A nanobody against ribosome-binding factor A

The surface this nanobody covers is a stretch of beta sheet, along with the loops and helices at its edges, on ribosome-binding factor A from a bacterium of the Terrabacteria group. All structures and effects described here come from computation, and none from experiment.

The target sequence is: MAKVRVGRVGEQIKKELSQILQAELKDPRVGFITVTGVDVTNDLSQAKVFLSVLGTEQQKEESLKAIAKATGFIRSELGKRIRLRITPELQFQIDSSIEYGSRIDQLLHKIQEDGNPNV

The starting nanobody is: QVQLQESGGGLVQAGGSLRLSCAASGNSFVLLQMGWYRQAPGKERELVAGIDDDGITMYADSVKGRFTISRDNAKNTVYLQMNSLKPEDTAVYYCAVIATGMSDGDPEYMYWGQGTQVTVSS

Computed backbone of the complex, before any changes:
Amino acid sequence: MAKVRVGRVGEQIKKELSQILQAELKDPRVGFITVTGVDVTNDLSQAKVFLSVLGTEQQKEESLKAIAKATGFIRSELGKRIRLRITPELQFQIDSSIEYGSRIDQLLHKIQEDGNPNV
Amino acid sequence: QVQLQESGGGLVQAGGSLRLSCAASGNSFVLLQMGWYRQAPGKERELVAGIDDDGITMYADSVKGRFTISRDNAKNTVYLQMNSLKPEDTAVYYCAVIATGMSDGDPEYMYWGQGTQVTVSS
């Protein structure tokens, strides 16, 4: 019962955040940012928000910057949309498990992960 | 391993319409995010439209109201309906997806299509 309630709250937050991010982050230099999961603490005081960014590595970086700058606004908008007694504090994380599916994509990602070879 | 096949590009006069399709094939995968990007000569690749596995969509401001993204999960296919086309829509359009395996905790992989040319003449 408690896990299902927390799951439902997390699902509600996921849905509302997806809409808020789409409305707030429309810059073409940003990738397509989606919420892949939300883990809410049992007391509903904090929410860990997992993000996925469909895009180039530069667009992923720009997306993170945009979210960091807008975190307070995003939380405020969430509070207007959900019917909880408190609005959880939001902690955004990019899903670090995303890998590249083709050999060319893998080679490009490996160069970027190891840093610029000329550094 | 997922393979992407784009289709539907071509030459069209301004004001016309095109419908792009991108079908994903492979073994034991689930599509999470799907989207369309475009790259005009001399410019960086940019997001045109995206759709997630809950059906939430995003559009670039330059195409909002003219383009519609949709997906058919039974066919593992994403579509881009492009109406009221303008010369500035001329670009190579790339399908992009994030896919995962069938098991909980499987890694997510990003795939790019090879691109399809869209040319809008005045």

Numbering runs sequentially along each chain, with no antibody scheme. In the starting model, the binder's Q33 in CDR1 lies over target F32, T34 and S52. CDR2 reaches toward target K14, S18 and Q22, while CDR3 and framework Y37 gather around target L54. CDR3 also runs alongside target residues 98 to 101. Each design mutates the best design so far and is compared with it.

The thing to know about E108L is that it is predicted to strengthen the interaction with the target. The CDR3 glutamate sits close to target D95, acid against acid. Leucine lies against both D95 and target I98 and keeps the backbone hydrogen bond to target E99, so the gain plausibly comes from trading repulsion for nonpolar contact. Binder Q33 and Y37 also pick up hydrogen bonds, though R45 loses its own. E108L is carried forward.

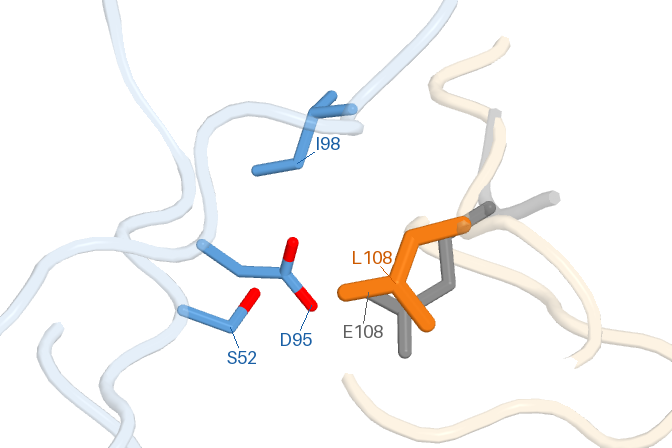
E108L near target S52, D95 and I98, with the old side chain gray, the new one orange and target residues blue. Here and below, any dashes link polar atoms that lie close in one sampled model; only those that persist from model to model count as bonds in the text.

What A96G+Y109M does, basically, is reduce predicted binding sharply. In CDR3, A96 grazes target L54 and Y109 rests against target E99 and G101, but the variant cannot be placed reliably on the target. Glycine may loosen the base of the loop, or the aromatic ring may be missed; the pair does not tell us which. Both are dropped.

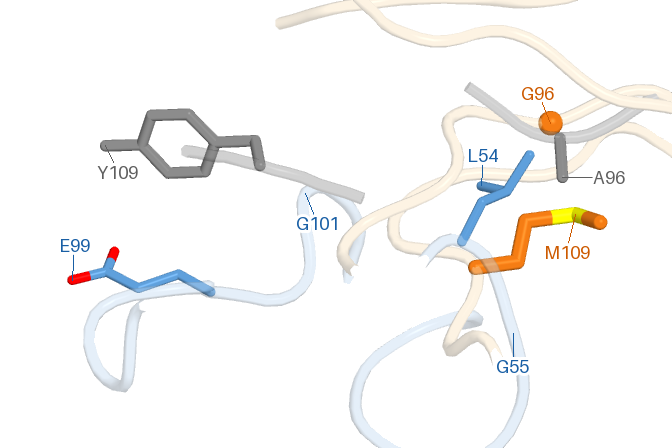
A96G+Y109M laid onto the earlier design's pose, with target L54, G55, E99 and G101.

With Q33A, the binder is predicted to hold the target far more loosely. This CDR1 glutamine hydrogen-bonds to the backbone of target F32 and S52 and to the T34 and S52 side chains, while also touching L54. Alanine has neither the reach nor the polar groups for that, and no convincing complex emerges. I take Q33 to be an anchor, and it stays.

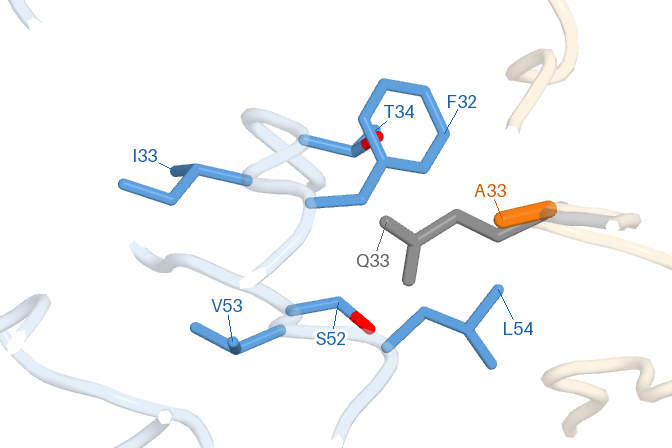
Q33A laid onto the earlier design's pose, with target F32, T34, S52 and L54.

For the T100R variant, the modelled interface binds better. The contacts do not explain why: neither threonine nor arginine at this CDR3 position touches the target consistently. Elsewhere, binder Y37 loses a hydrogen bond to target G55 and binder K64 comes near target K26, neither of which looks helpful. T100R is kept.

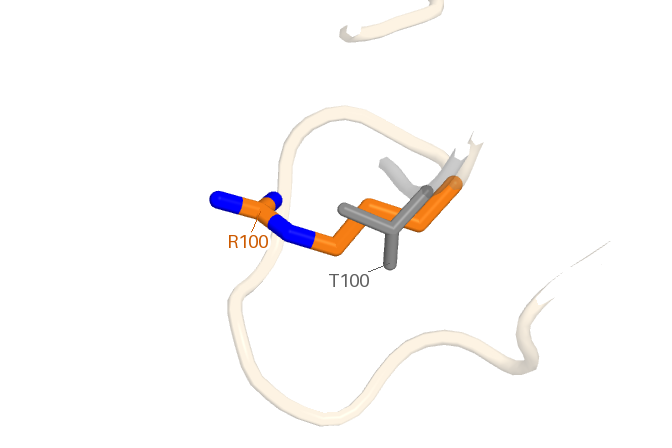
T100R, with no target residue close enough to be drawn.

Within the binder, the D52N+M58K change does not appreciably alter predicted affinity. Both are in CDR2. Asparagine does what the aspartate does, touching target F32 and hydrogen-bonding to T34. Lysine keeps the methionine's contact with F32 and adds hydrogen bonds to the backbone of target V30 and G31. Against that, binder Q33 loses its bond to the target S52 backbone and binder L47 leaves F32, so gains and losses may cancel. Neither mutation is taken up.

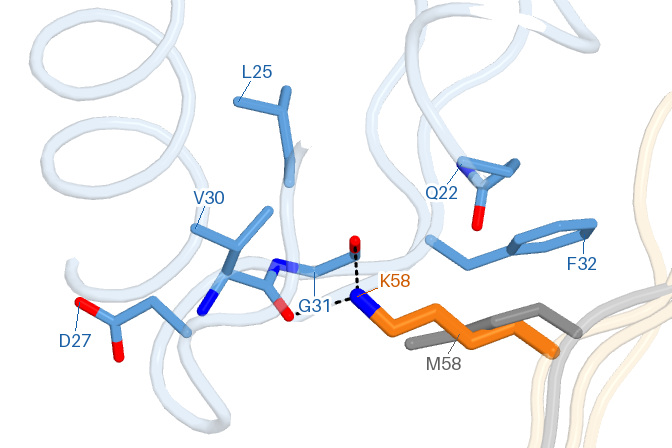
M58K beside target D27, V30, G31 and F32.

In silico, L108R should lower affinity for the target. Arginine forms a salt bridge with target D95 and touches T36 and S97, but gives up the leucine's side-chain contact with target I98, and the backbone hydrogen bond shifts from E99 to I98. Leucine has now beaten both an acid and a base here, which suggests that nonpolar fit matters more than pairing charges. L108 stays.

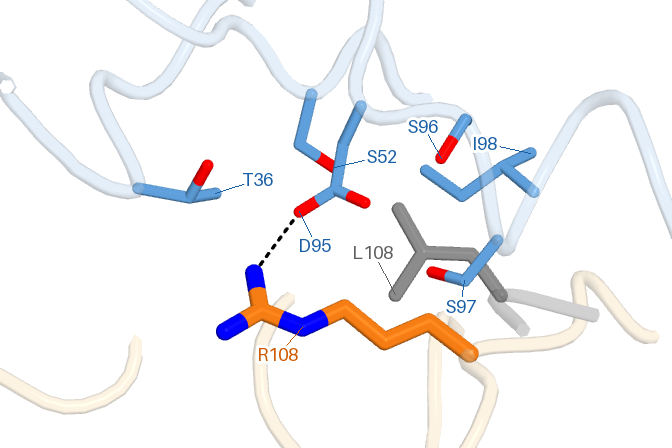
L108R among target T36, D95, S97 and I98.

The thing to know about M110Q is that it leaves the predicted interaction about where it is. The CDR3 methionine lies against target L54 and G55, with backbone hydrogen bonds to E99 and G101. Glutamine keeps the L54 contact and bonds to target K60 and the G55 backbone, but the E99 and G101 bonds go. It looks like an even trade, and the best design so far is unchanged.

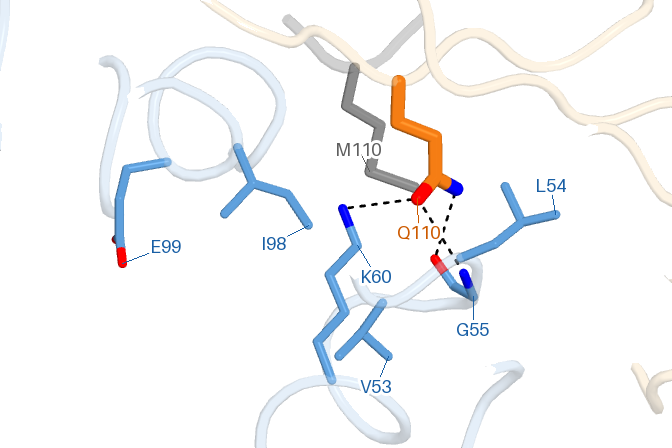
M110Q with target L54, G55, K60 and E99.

What D54Q does, basically, is leave modelled binding as it was. The CDR2 aspartate forms a salt bridge with target K14 in the starting model, but in the best design so far it only brushes that lysine, as does glutamine. The charge seems to contribute little, and the aspartate remains.

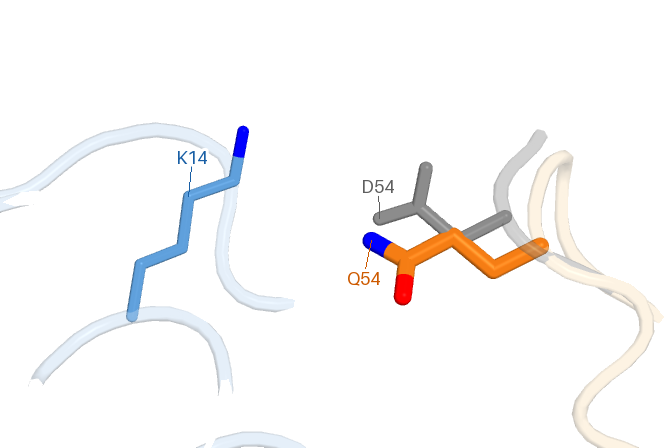
D54Q beside target K14.

With M58K+I98V, the binder is predicted to grip the target more tightly. Lysine again hydrogen-bonds to the backbone of target V30 and G31 while staying against F32, and the smaller valine in CDR3 keeps the isoleucine's contact with target L54. Binder L47 leaves F32, and binder K64 moves away from the like charge of target K26. Since M58K gives no net gain alongside D52N, its partner seems to matter, but neither mutation is tested alone. Both are carried forward.

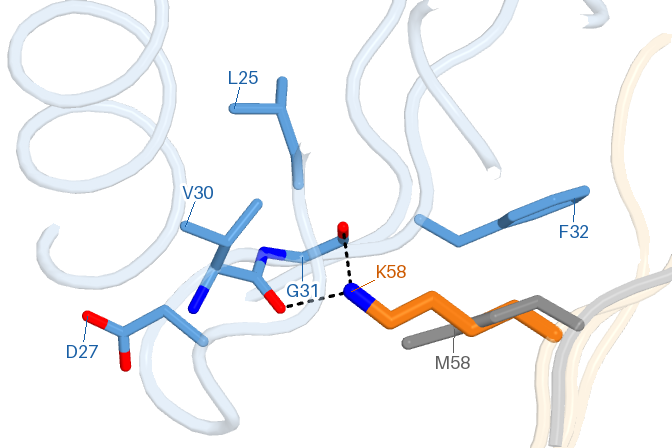
M58K with target L25, D27, V30, G31 and F32.

For the D106G variant, the computed interface binds no differently. This CDR3 position has no lasting contact with the target as either residue. Binder R100 does gain a salt bridge to target D95, perhaps because a nearby acid is gone, but that brings no clear benefit. D106G is set aside.

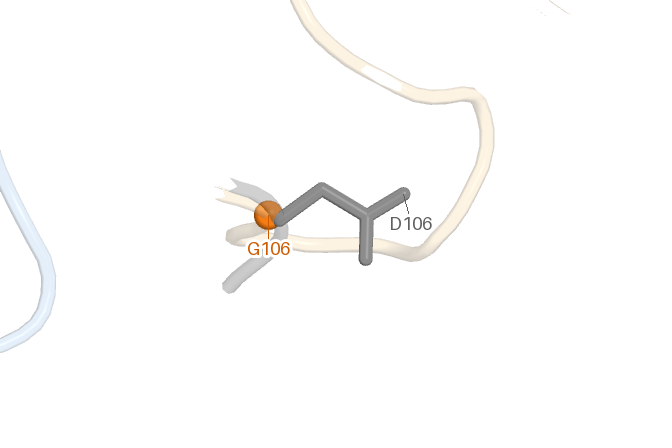
D106G, with the old binder laid onto the new pose and no target residue close enough to be drawn.

Within the binder, the Y109R change has little effect on predicted affinity. The CDR3 tyrosine now rests against target I98, whereas arginine only skims target S97. The ring therefore seems dispensable in this background, which casts some suspicion on A96G in the earlier pair. Tyrosine is retained.

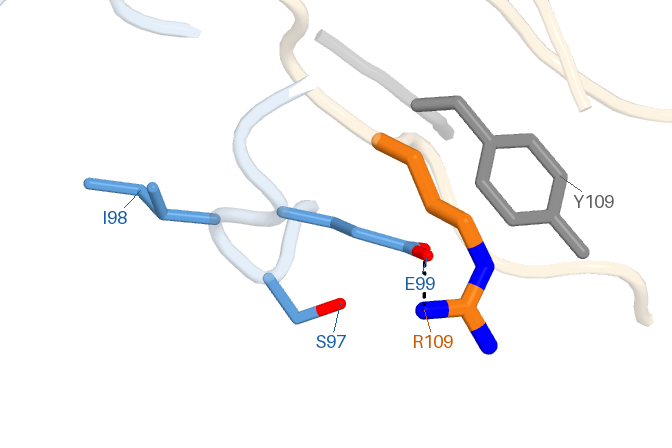
Y109R near target S97, I98 and E99.

In silico, Q33L+M110Q should lower affinity for the target. Leucine covers the same patch as Q33, touching target F32, T34, S52, V53 and L54, but its side chain cannot hydrogen-bond. Q110 again bonds to target G55 and K60. Because M110Q alone is neutral in an earlier background, the likelier culprit is Q33L: filling that space is apparently not enough. The pair is dropped.

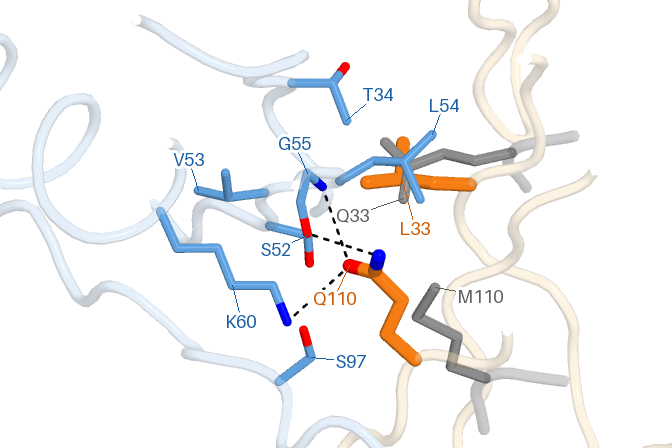
Q33L+M110Q with target T34, S52, L54, G55 and K60.

The thing to know about A96Y+L108Y is that it is predicted to weaken the interaction severely. Beforehand, binder A96 touches target L54 and binder L108 touches target D95; afterward there is no trustworthy pose to inspect. A tyrosine may simply be too bulky where alanine fits, though the ring at 108 could equally be responsible. Neither is kept.

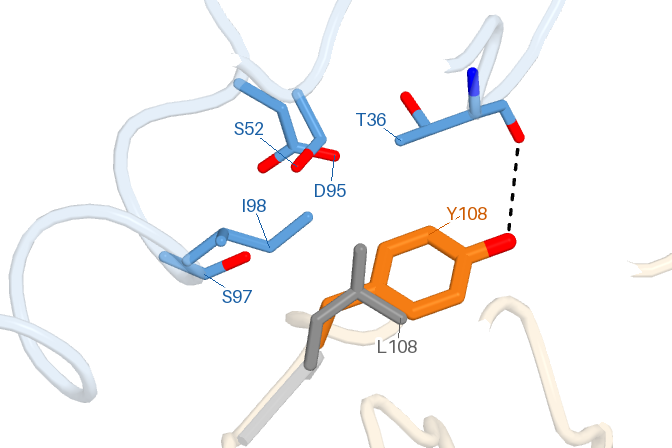
L108Y with target T36, D95, S97 and I98.

What K58R+M110Q does, basically, is boost predicted binding. Arginine keeps the lysine's contacts with target V30, G31 and F32 and also reaches the D27 backbone, as suits a broad guanidinium group facing a loop's carbonyls. Q110 stays against target L54 and bonds to G55 and K60. Binder L47 and W112 regain contact with target F32 and G55, respectively, while binder Y109 leaves target I98. The earlier neutral result for M110Q points toward the arginine, but the two may work together. Both are carried forward.

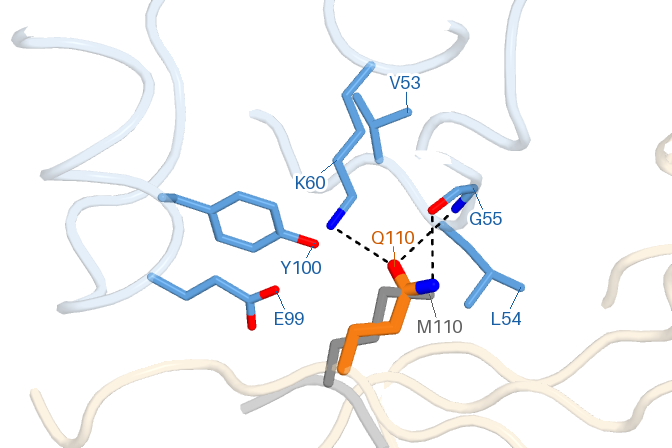
M110Q with target V53, L54, G55 and K60.

With L32I+D106H, the binder is expected to hold the target more tightly. The direct contacts say little about why: position 32 in CDR1 only grazes target T34 and T36 with either side chain, and 106 still has no stable partner. Binder Q33 does gain a hydrogen bond to the target L54 backbone, so the pair may help by settling that anchor. Both mutations are kept.

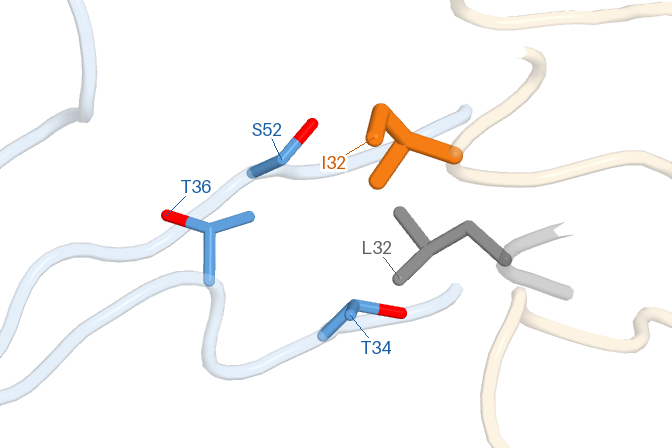
L32I near target T34, T36 and S52.

For the Q33S+V97I variant, the modelled interface binds worse. Serine retains only the contact with target F32 and loses all of the glutamine's hydrogen bonds, while CDR3 position 97 just brushes target L54 either way. Binder D52, T57 and R58 also lose hydrogen bonds, to target T34, Q22 and D27. The short serine is the probable cause, in line with the other substitutions at 33, although V97I is not tested separately. Both are dropped.

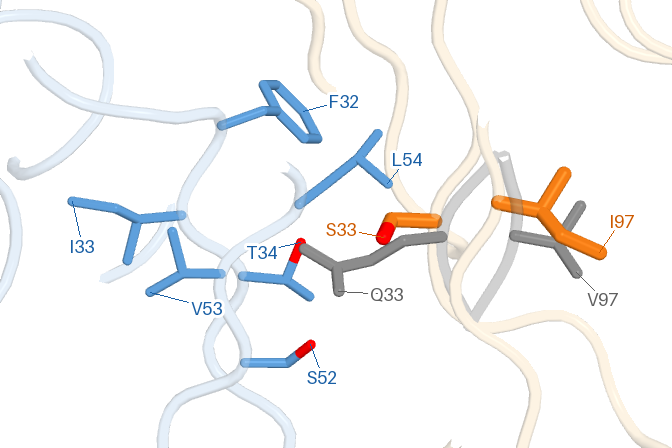
Q33S+V97I with target F32, T34, S52 and L54.

The best design overall carries L32I+M58R+I98V+T100R+D106H+E108L+M110Q. It is predicted to bind far better than the starting nanobody, and its interface is modelled with confidence.

Its sequence is: QVQLQESGGGLVQAGGSLRLSCAASGNSFVLIQMGWYRQAPGKERELVAGIDDDGITRYADSVKGRFTISRDNAKNTVYLQMNSLKPEDTAVYYCAVVARGMSDGHPLYQYWGQGTQVTVSS

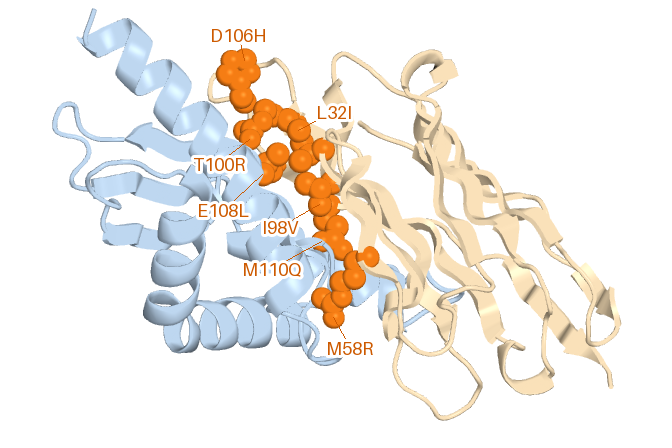
The whole final complex, with the target pale blue, the binder pale orange and side chains that differ from the start as orange spheres.

What the predictions favor, above all, is glutamine at binder position 33, long and polar enough to hydrogen-bond across target F32, T34, S52 and L54. Every design with alanine, leucine or serine there does worse. They also favor surrounding target L54 with binder A96, V98 and Q110, with Y37 bonding to its backbone. Alanine is the safe choice at 96, though its replacements are tried only in pairs.

At the edges, the models favor a long basic side chain at binder 58, with arginine in the best design, to lie on target F32 and bond to the backbone of the neighboring loop. Near target D95 and I98 they prefer leucine at binder 108 to either charge. R100 is worth keeping and bridges to target D95 in the final model, though its benefit appears before that contact does. Binder positions 54 and 109 look more forgiving. The things to avoid are stripping the hydrogen bonds from 33, putting an acid at 108, and assuming that a new salt bridge must improve predicted affinity.